# Side-chain swaps in a minibinder for an archaeal exosome protein

We start with a 94-residue minibinder that has no reliable placement on its target, an exosome protein from Nitrososphaeria. The structures and binding effects we follow are all computed, never measured.

Target sequence: MAKLEVTIEVIIHATEDIEKFYEGFSEMFGLEKDIFSVSQVIGHFDNPIITIRAKITKKEALGFLAKFLEKISENQKNEIIEHIEERTENSTLYIRFDKQMFIQGKIEFREKEAIRLKIHTPVYNKKDTVKVFSEIFQKVI

Starting binder: GPPEYEPSGSGLPASELAYVLLKRYDAIAAAGADDEALAARFTPEEVERLIRYFLLTGRNSLLLPRTQAKFARVLRKLAREFGREEEFEAARRQ

Backbone model:
Amino acid sequence: MAKLEVTIEVIIHATEDIEKFYEGFSEMFGLEKDIFSVSQVIGHFDNPIITIRAKITKKEALGFLAKFLEKISENQKNEIIEHIEERTENSTLYIRFDKQMFIQGKIEFREKEAIRLKIHTPVYNKKDTVKVFSEIFQKVI
Amino acid sequence: GPPEYEPSGSGLPASELAYVLLKRYDAIAAAGADDEALAARFTPEEVERLIRYFLLTGRNSLLLPRTQAKFARVLRKLAREFGREEEFEAARRQ
């Protein structure tokens, strides 16, 4: 319980409006702009590519997960739980959801053009991975 | 599934492809060239991905407002050159 960490990461392209992402995080999750760090690289076509990243821990991470689970359907919750083992590496569960749908106030799971969640907690025995993450999700439901 | 949910080595993300479209359009227009010259810079697969991306941007686009309007206008030109204008118009009505 005590060592829960959530990392939120978004790649924002030159044509996209970073302020809509900040507004989305504030409105949907109560996460303010100042918790995000900003970095930039130049893409293959000389286009700016911005990454914003936030790391939240402990109580704040549990609060975030509770709000996240409130925004998704029971089928989406089951999808996460059913795929925990294959979506976890190095004690970190990865969840991705669509950037455009997020701006519209909805969570839709997507592999590309996605907001990336990394949910980390100690898993001392790899065989316990599903149990550990399932218990976290059941606790906040 | 794989540990990384975003596969490496895939083609350009649709949002970067949209940037490339607008950048190439500006260059073509500045040179006084036509829509056929623009179309020569893209593949049918890229046009399909751009139309799908446009559909997803819907009513509340993640794009900058001026970029959204320009993207719609330029993509229509590109879609016409690839015989996909009807598909674009269906997406625009959504």
């Amino acid at each position: 319980m005590a060592k829960l960490e959530v990392t939120i990461e978004v790649i924002i392209h030159a044509t996209e409006d970073i302020e809509k992402f900040y507004e989305g995080f504030s409105e949907m999750f109560g996460l303010e702009k100042d918790i995000f760090s900003v970095s930039q690289v130049i893409g293959h076509f000389d286009n700016p590519i911005i990454t914003i990243r936030a790391k939240i821990t402990k109580k704040e991470a549990l609060g975030f997960l509770a709000k996240f689970l409130e925004k998704i359907s029971e089928n989406q919750k089951n999808e996460i739980i059913e795929h925990i083992e294959e979506r976890t590496e190095n004690s970190t569960l990865y969840i991705r959801f669509d950037k455009q749908m997020f701006i519209q106030g909805k969570i839709e799971f997507r592999e590309k053009e996605a907001i990336r969640l990394k949910i980390h907690t100690p898993v001392y025995n790899k065989k316990d991975t599903v149990k550990v993450f399932s218990e976290i999700f059941q606790k906040v439901i | 599934g794989p540990p990384e949910y975003e596969p490496s080595g895939s083609g350009l993300p649709a949002s970067e492809l949209a940037y490339v479209l607008l950048k190439r359009y500006d260059a073509i227009a500045a040179a006084g060239a036509d829509d056929e010259a623009l179309a020569a810079r893209f593949t049918p697969e890229e046009v399909e991905r751009l139309i799908r991306y446009f559909l997803l941007t819907g009513r509340n686009s993640l794009l900058l407002p001026r970029t959204q309007a320009k993207f719609a206008r330029v993509l229509r030109k590109l879609a016409r050159e690839f015989g996909r204008e009807e598909e674009f118009e269906a997406a625009r009505r959504q």

Each trial changes the current lead, our best design so far, and is compared with it.

## Trial 1: S15Q

Swapping Ser15 for glutamine in the binder's first helix leaves predicted affinity about the same. The longer polar side chain could reach farther, but neither version settles on the target.

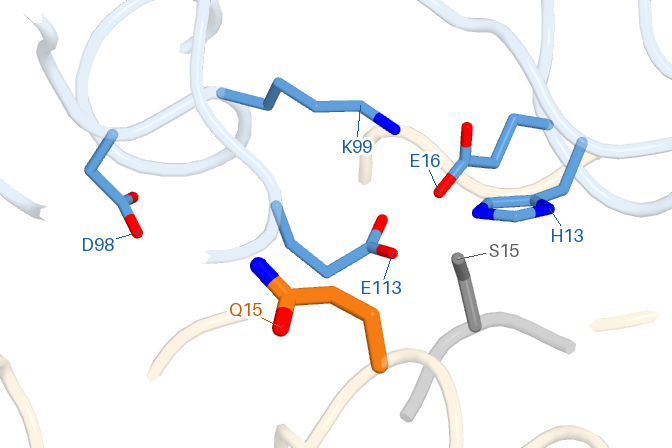
S15Q near target His13, Glu16 and Glu113, with the old side chain gray, the new one orange and target residues blue. These views use one predicted model apiece and draw its polar contacts as dashes; the text counts only contacts that most of the models share.

## Trial 2: E16A

Next door, E16A makes no appreciable difference to predicted binding. Removing the binder's negative charge here leaves its placement just as uncertain.

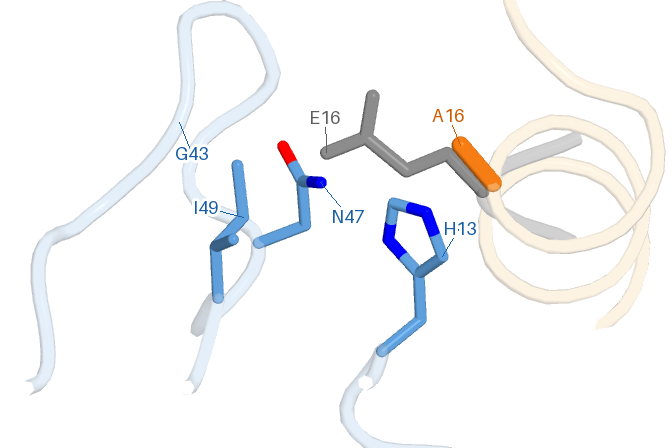
E16A with target His13, Asn47 and Ile49.

## Trial 3: P3F

With P3F, in the binder's opening loop, predicted affinity holds steady. An aromatic ring offers more hydrophobic surface than proline, yet no dependable interface emerges.

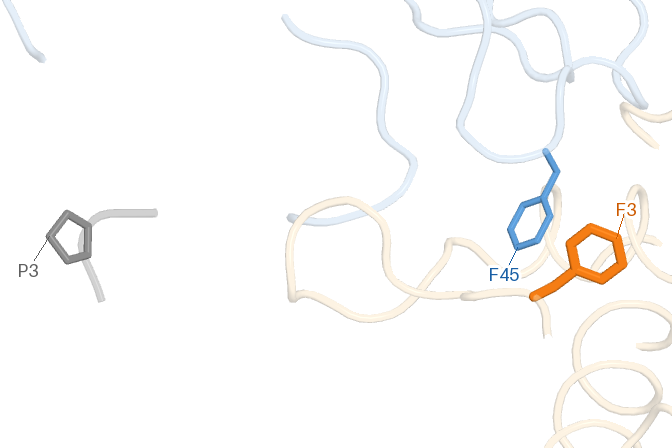
P3F beside target Phe45, with the old binder overlaid on the new pose.

## Trial 4: E6R

E6R reverses a charge in the same loop and is predicted to bind about as well. The binder remains unanchored, so we keep the starting design.

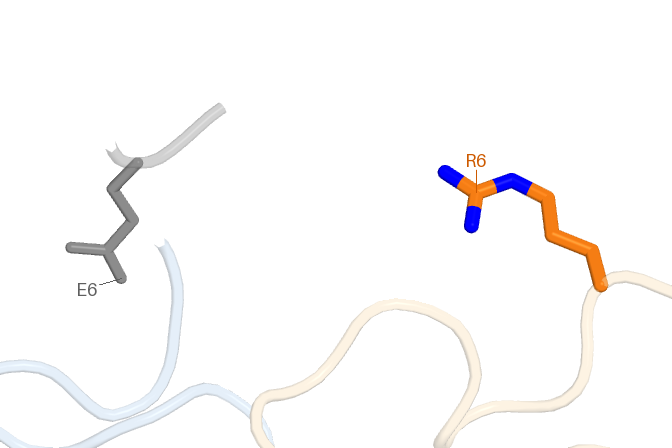
E6R, with the old binder overlaid on the new pose and no target residue nearby.

## Trial 5: E16Q, S61G and L62K

Together, E16Q, S61G and L62K are predicted to bind worse. They neutralize a helix residue and give a later loop flexibility and positive charge. With no trustworthy pose, contacts cannot explain the decline.

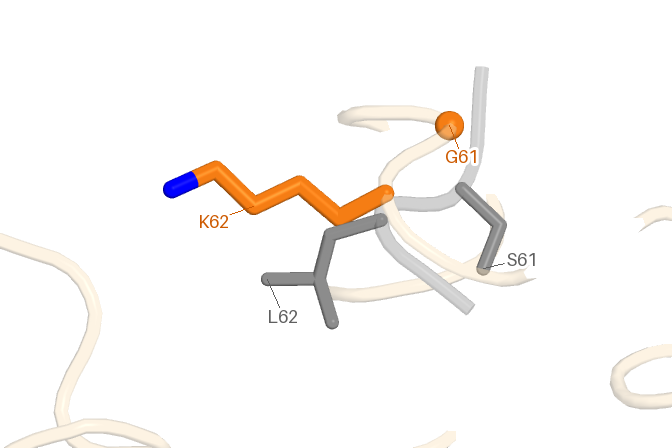
L62K and S61G, with the old binder overlaid on the new pose and no target residue nearby.

## Trial 6: G9L

G9L, in the opening loop, is predicted to bind better. The binder now takes a definite position, with Leu9 against target Phe45. Glycine has no side chain to offer that ring, so leucine plausibly supplies a hydrophobic anchor. Leu9 enters the current lead.

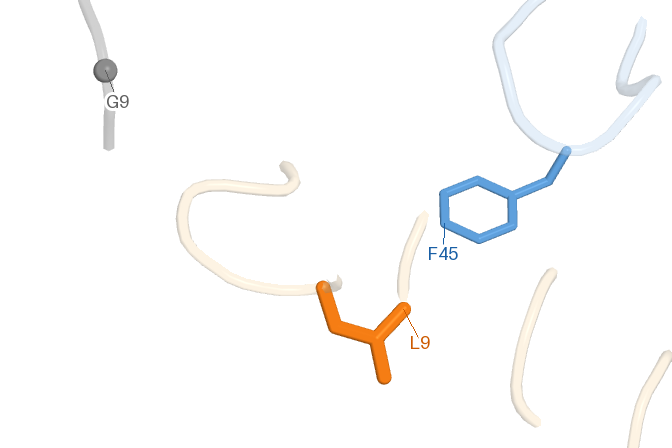
G9L beside target Phe45, with the old binder overlaid on the new pose.

## Trial 7: L56I

Predicted affinity is essentially unchanged by L56I in the binder's third helix. Both isomers only graze target Gln100, so their branching probably matters little. Leucine stays.

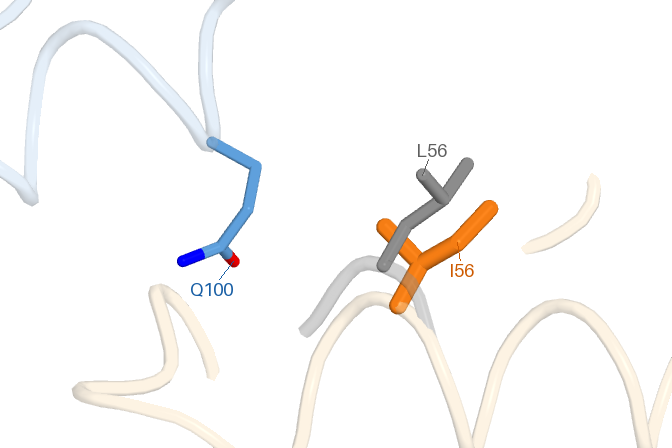
L56I beside target Gln100.

## Trial 8: L62Y

The loop swap L62Y lowers predicted affinity. Leucine nestles against target Glu16, Phe21, Lys99 and Gln100, while its backbone hydrogen-bonds with Asp17 and Gln100. Tyrosine keeps all this and reaches target Ile103, but binder Leu63 loses its backbone bond to target Lys20. The larger ring may be nudging the loop out of place.

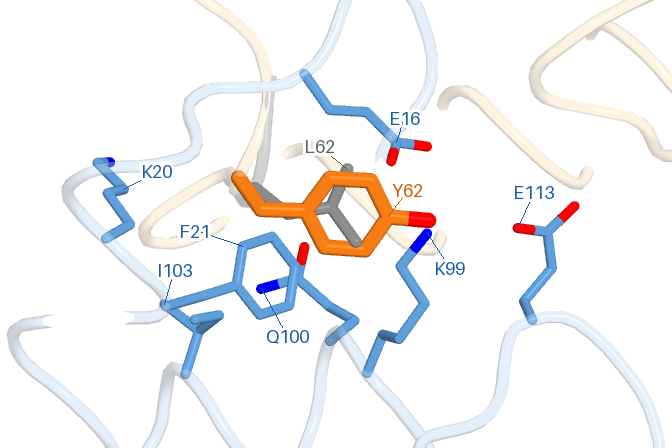
L62Y among target Glu16, Lys20, Phe21, Lys99, Gln100 and Ile103.

## Trial 9: P13K, A14K and L63R

Combining P13K, A14K and L63R is predicted to bind far worse. Binder Pro13 and Ala14, where the first helix begins, only brush target Glu113, while Leu63 rests on target Thr15 and bonds through its backbone to Lys20. With the added positive charges, the pose becomes uncertain again. We cannot single out one swap.

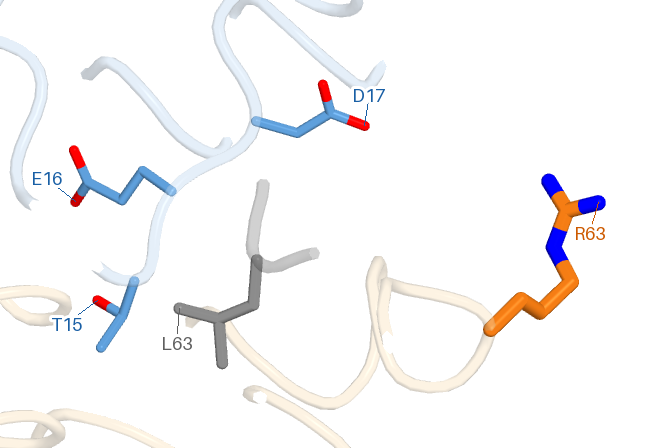
L63R near target Thr15, Glu16 and Asp17, with the variant overlaid on the earlier pose.

## Trial 10: L64K

Predicted affinity rises with L64K. This binder loop residue keeps its backbone bond with target Thr15, and its packing shifts from Thr15 and Asp17 to Glu16 and Asp17. Lysine also donates a hydrogen bond to the backbone of target Ala14, which leucine's side chain cannot do. That bond and the acidic surroundings may explain the gain. We carry Lys64 forward.

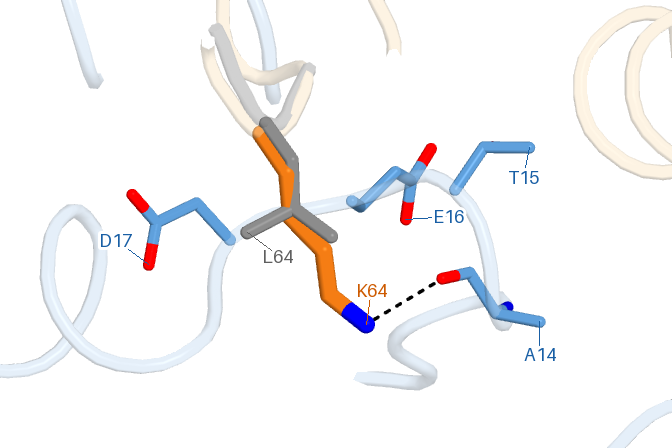
L64K with target Ala14, Thr15, Glu16 and Asp17.

## Trial 11: T67P

T67P, in the binder's fourth helix, is predicted to bind far worse. Threonine lies against target Thr15, whereas the proline version has no reliable placement. Proline lacks a backbone amide hydrogen and may distort the helix.

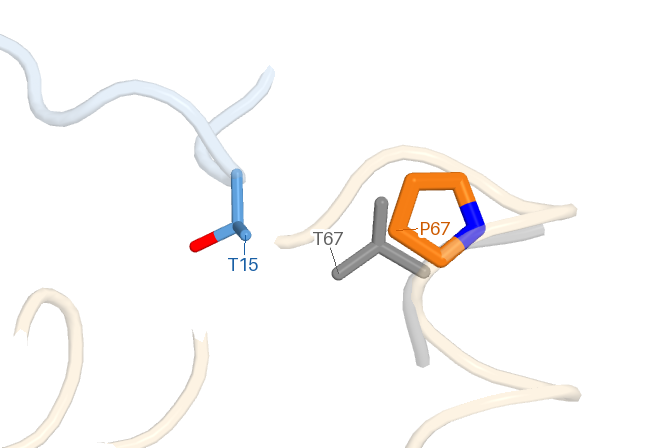
T67P beside target Thr15.

## Trial 12: K23E

Reversing a first-helix charge with K23E gives lower predicted affinity. Lys23 forms a salt bridge with target Asp46 and a hydrogen bond to the backbone of Phe45. Glutamate makes no lasting contact, as we might expect of an acid facing another acid. Binder Ser15 also loses its backbone bond to target Thr15.

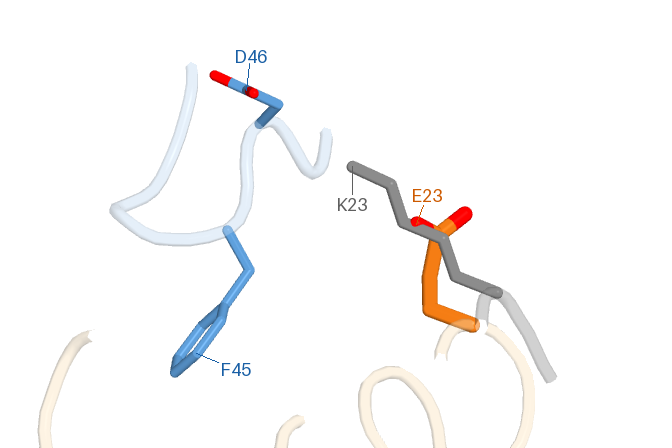
K23E with target Phe45 and Asp46.

## Trial 13: A27E

A turn farther along that helix, A27E is predicted to bind better. Neither residue holds a steady contact with the target, although binder Asn60 now leans on target Gln104. The effect seems indirect, and the contacts do not establish its cause. Glu27 joins the current lead.

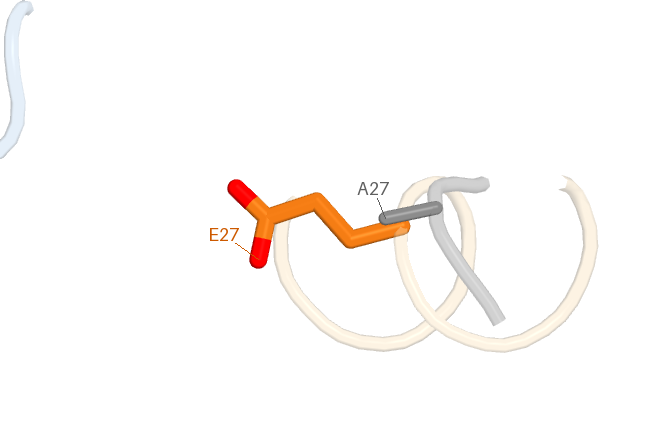
A27E, with no target residue close enough to draw.

## Trial 14: T67P

With Glu27 in place, T67P again gives far lower predicted affinity. Proline keeps threonine's contact with target Thr15, and binder Leu63 gains one with target Glu16. But binder Thr57 leaves target Gln100, and binder Arg59 loses its backbone bond to Gln104. Both proline trials fit a backbone disturbance that spreads beyond the swap.

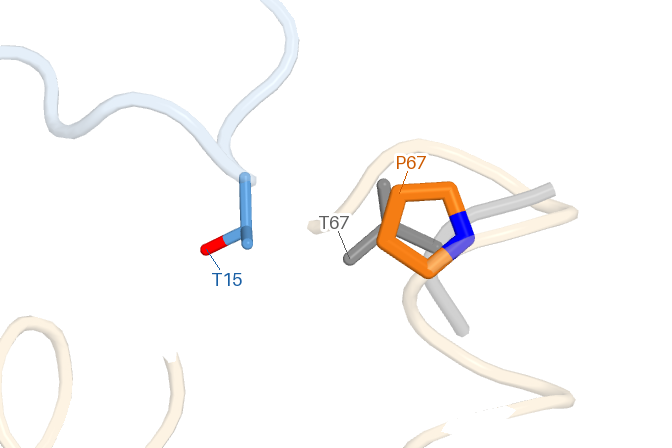
T67P next to target Thr15.

## Trial 15: E16A, T57S and L63Y

The design carrying E16A, T57S and L63Y is predicted to bind far worse. Binder Glu16 packs against target His13 and hydrogen-bonds to Asn47, and alanine only skims them. In the third helix, Ser57 trades threonine's packing on target Gln100 for a backbone bond to Gln104. Tyr63 preserves leucine's contacts.

Elsewhere, binder Tyr19 and Tyr53 gain contacts, while Arg59 and Asn60 lose theirs with target Gln104, and Leu62 with target Phe21. Losing the glutamate may matter now that the binder is docked, but this trial does not isolate it.

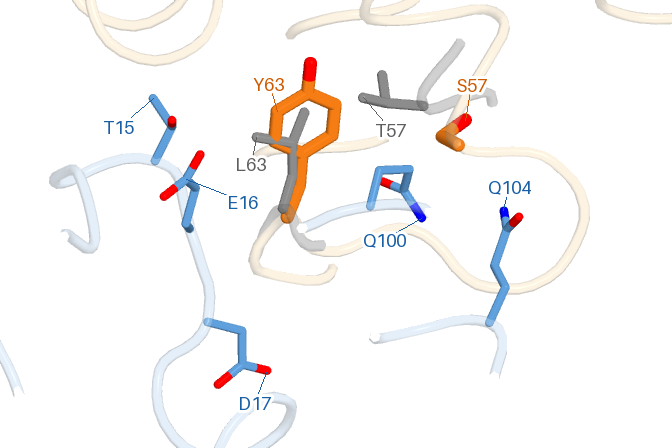
L63Y and T57S with target Thr15, Glu16, Asp17, Gln100 and Gln104.

## Trial 16: Y53H, R59T and L62G

Predicted affinity falls with Y53H, R59T and L62G, and the pose changes. In the third helix, Tyr53 hardly reaches target Glu16, whereas histidine packs against Glu16 and Thr15 and hydrogen-bonds to the latter. Position 59's backbone bond moves from target Gln104 to Asp17. Gly62 gives up all of leucine's contacts for a backbone bond with target Ala14. Lost packing is a plausible cause, though the swaps cannot be separated.

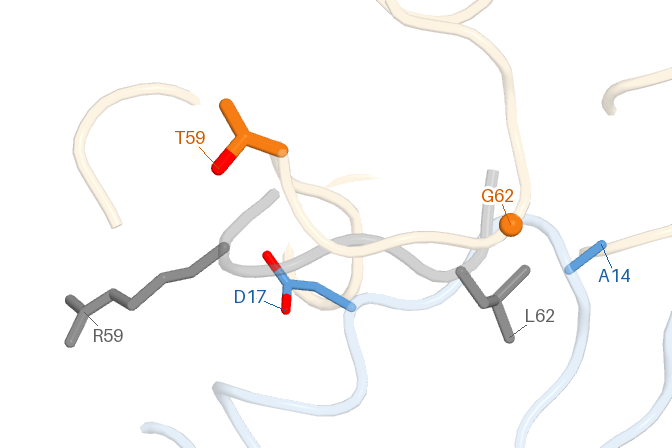
L62G and R59T near target Ala14 and Asp17, with the old binder overlaid on the new pose.

## Trial 17: N60T

On its own, the loop swap N60T is predicted to bind worse. Threonine retains the backbone bond to target Gln100 and the packing on Gln104, but exchanges asparagine's bond to the Ile103 backbone for one from its own backbone to Gln104. Binder Ser15 gains contact with target Glu16, while binder Thr57 and Arg59 let go of Gln100 and Gln104, respectively. The exchange appears slightly to rearrange this edge, at an overall cost.

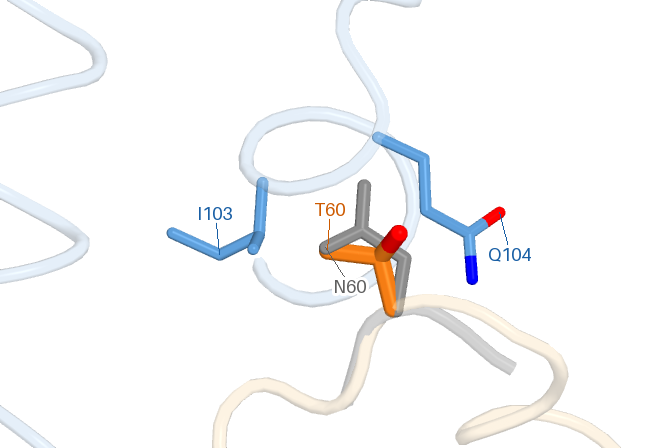
N60T with target Ile103 and Gln104.

## Trial 18: A18V, L55A and N60T

A18V, L55A and N60T together raise predicted affinity. In the first helix, Val18 reaches target Thr15, where alanine had no steady contact. Third-helix position 55 makes no lasting target contact either way, and Thr60 repeats its previous gains and losses. Binder Pro13 now packs on target His13, while binder Ser15 shifts its hydrogen bond from His13 to target Glu16.

Since N60T alone is unfavorable, the benefit presumably involves one or both companions, perhaps through valine's extra packing. All three enter the current lead.

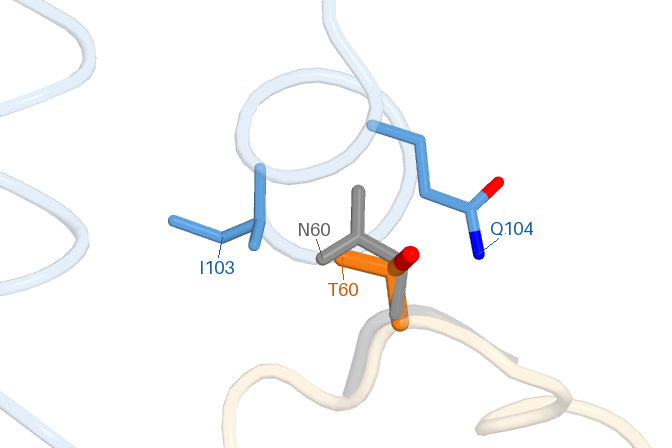
N60T, from the combined swap, beside target Ile103 and Gln104.

## Trial 19: L62K

L62K is predicted to bind far worse. Lysine keeps the backbone bonds, trades packing on target Ile103 for Phe21, and forms salt bridges with target Glu16 and Glu113. Binder Thr57 and Thr60 gain contacts too. However, the new charge sits close to positive target Lys99. Repulsion and the cost of shedding water may outweigh those gains. Like the tyrosine trial, this suggests a site suited to a medium-sized hydrophobic residue.

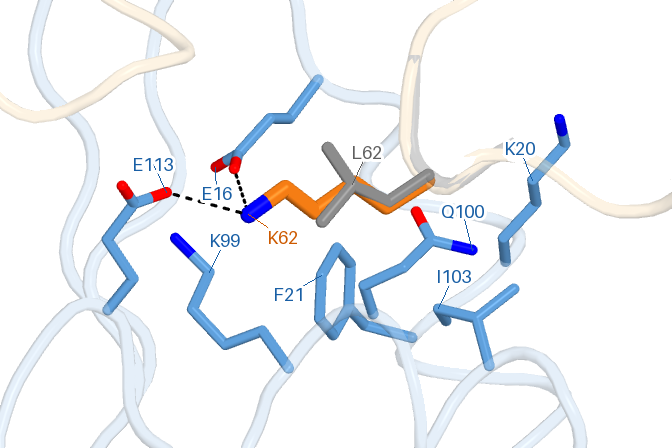
L62K among target Glu16, Phe21, Lys99, Gln100, Ile103 and Glu113.

## What this target wants

The best design comes from trial 18 and carries G9L, A18V, A27E, L55A, N60T and L64K. It has a confidently modelled interface and is predicted to bind far better than the start.

Final binder: GPPEYEPSLSGLPASELVYVLLKRYDEIAAAGADDEALAARFTPEEVERLIRYFALTGRTSLLKPRTQAKFARVLRKLAREFGREEEFEAARRQ

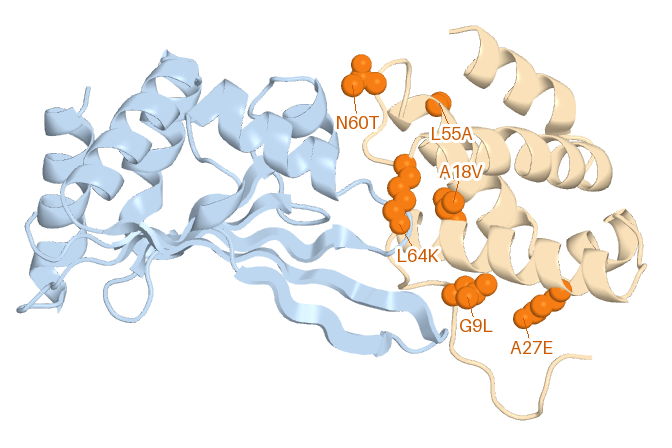
The final complex, with the target pale blue, the binder pale orange and side chains changed from the start as orange spheres.

The predictions favor hydrophobic cover for target Phe45, supplied by binder Leu9 alongside Pro7, Leu12 and Val20. Beside that patch, they favor a positive residue at binder position 23, facing target Asp46. Binder Glu16 meets target His13 and Asn47, while binder Val18, Tyr19 and Thr67 gather around target Thr15, though their individual packing contributions remain unresolved.

The binder's loop from 60 to 64 provides backbone bonds to target Thr15, Asp17, Lys20, Gln100 and Gln104. Here the predictions favor leucine at 62 and lysine at 64, with threonine at 60 succeeding only in combination. Away from direct contact, they favor glutamate at 27.

They weigh against an acid at binder position 23, proline at 67, and tyrosine or lysine at 62, where even new salt bridges fail to make up for replacing leucine.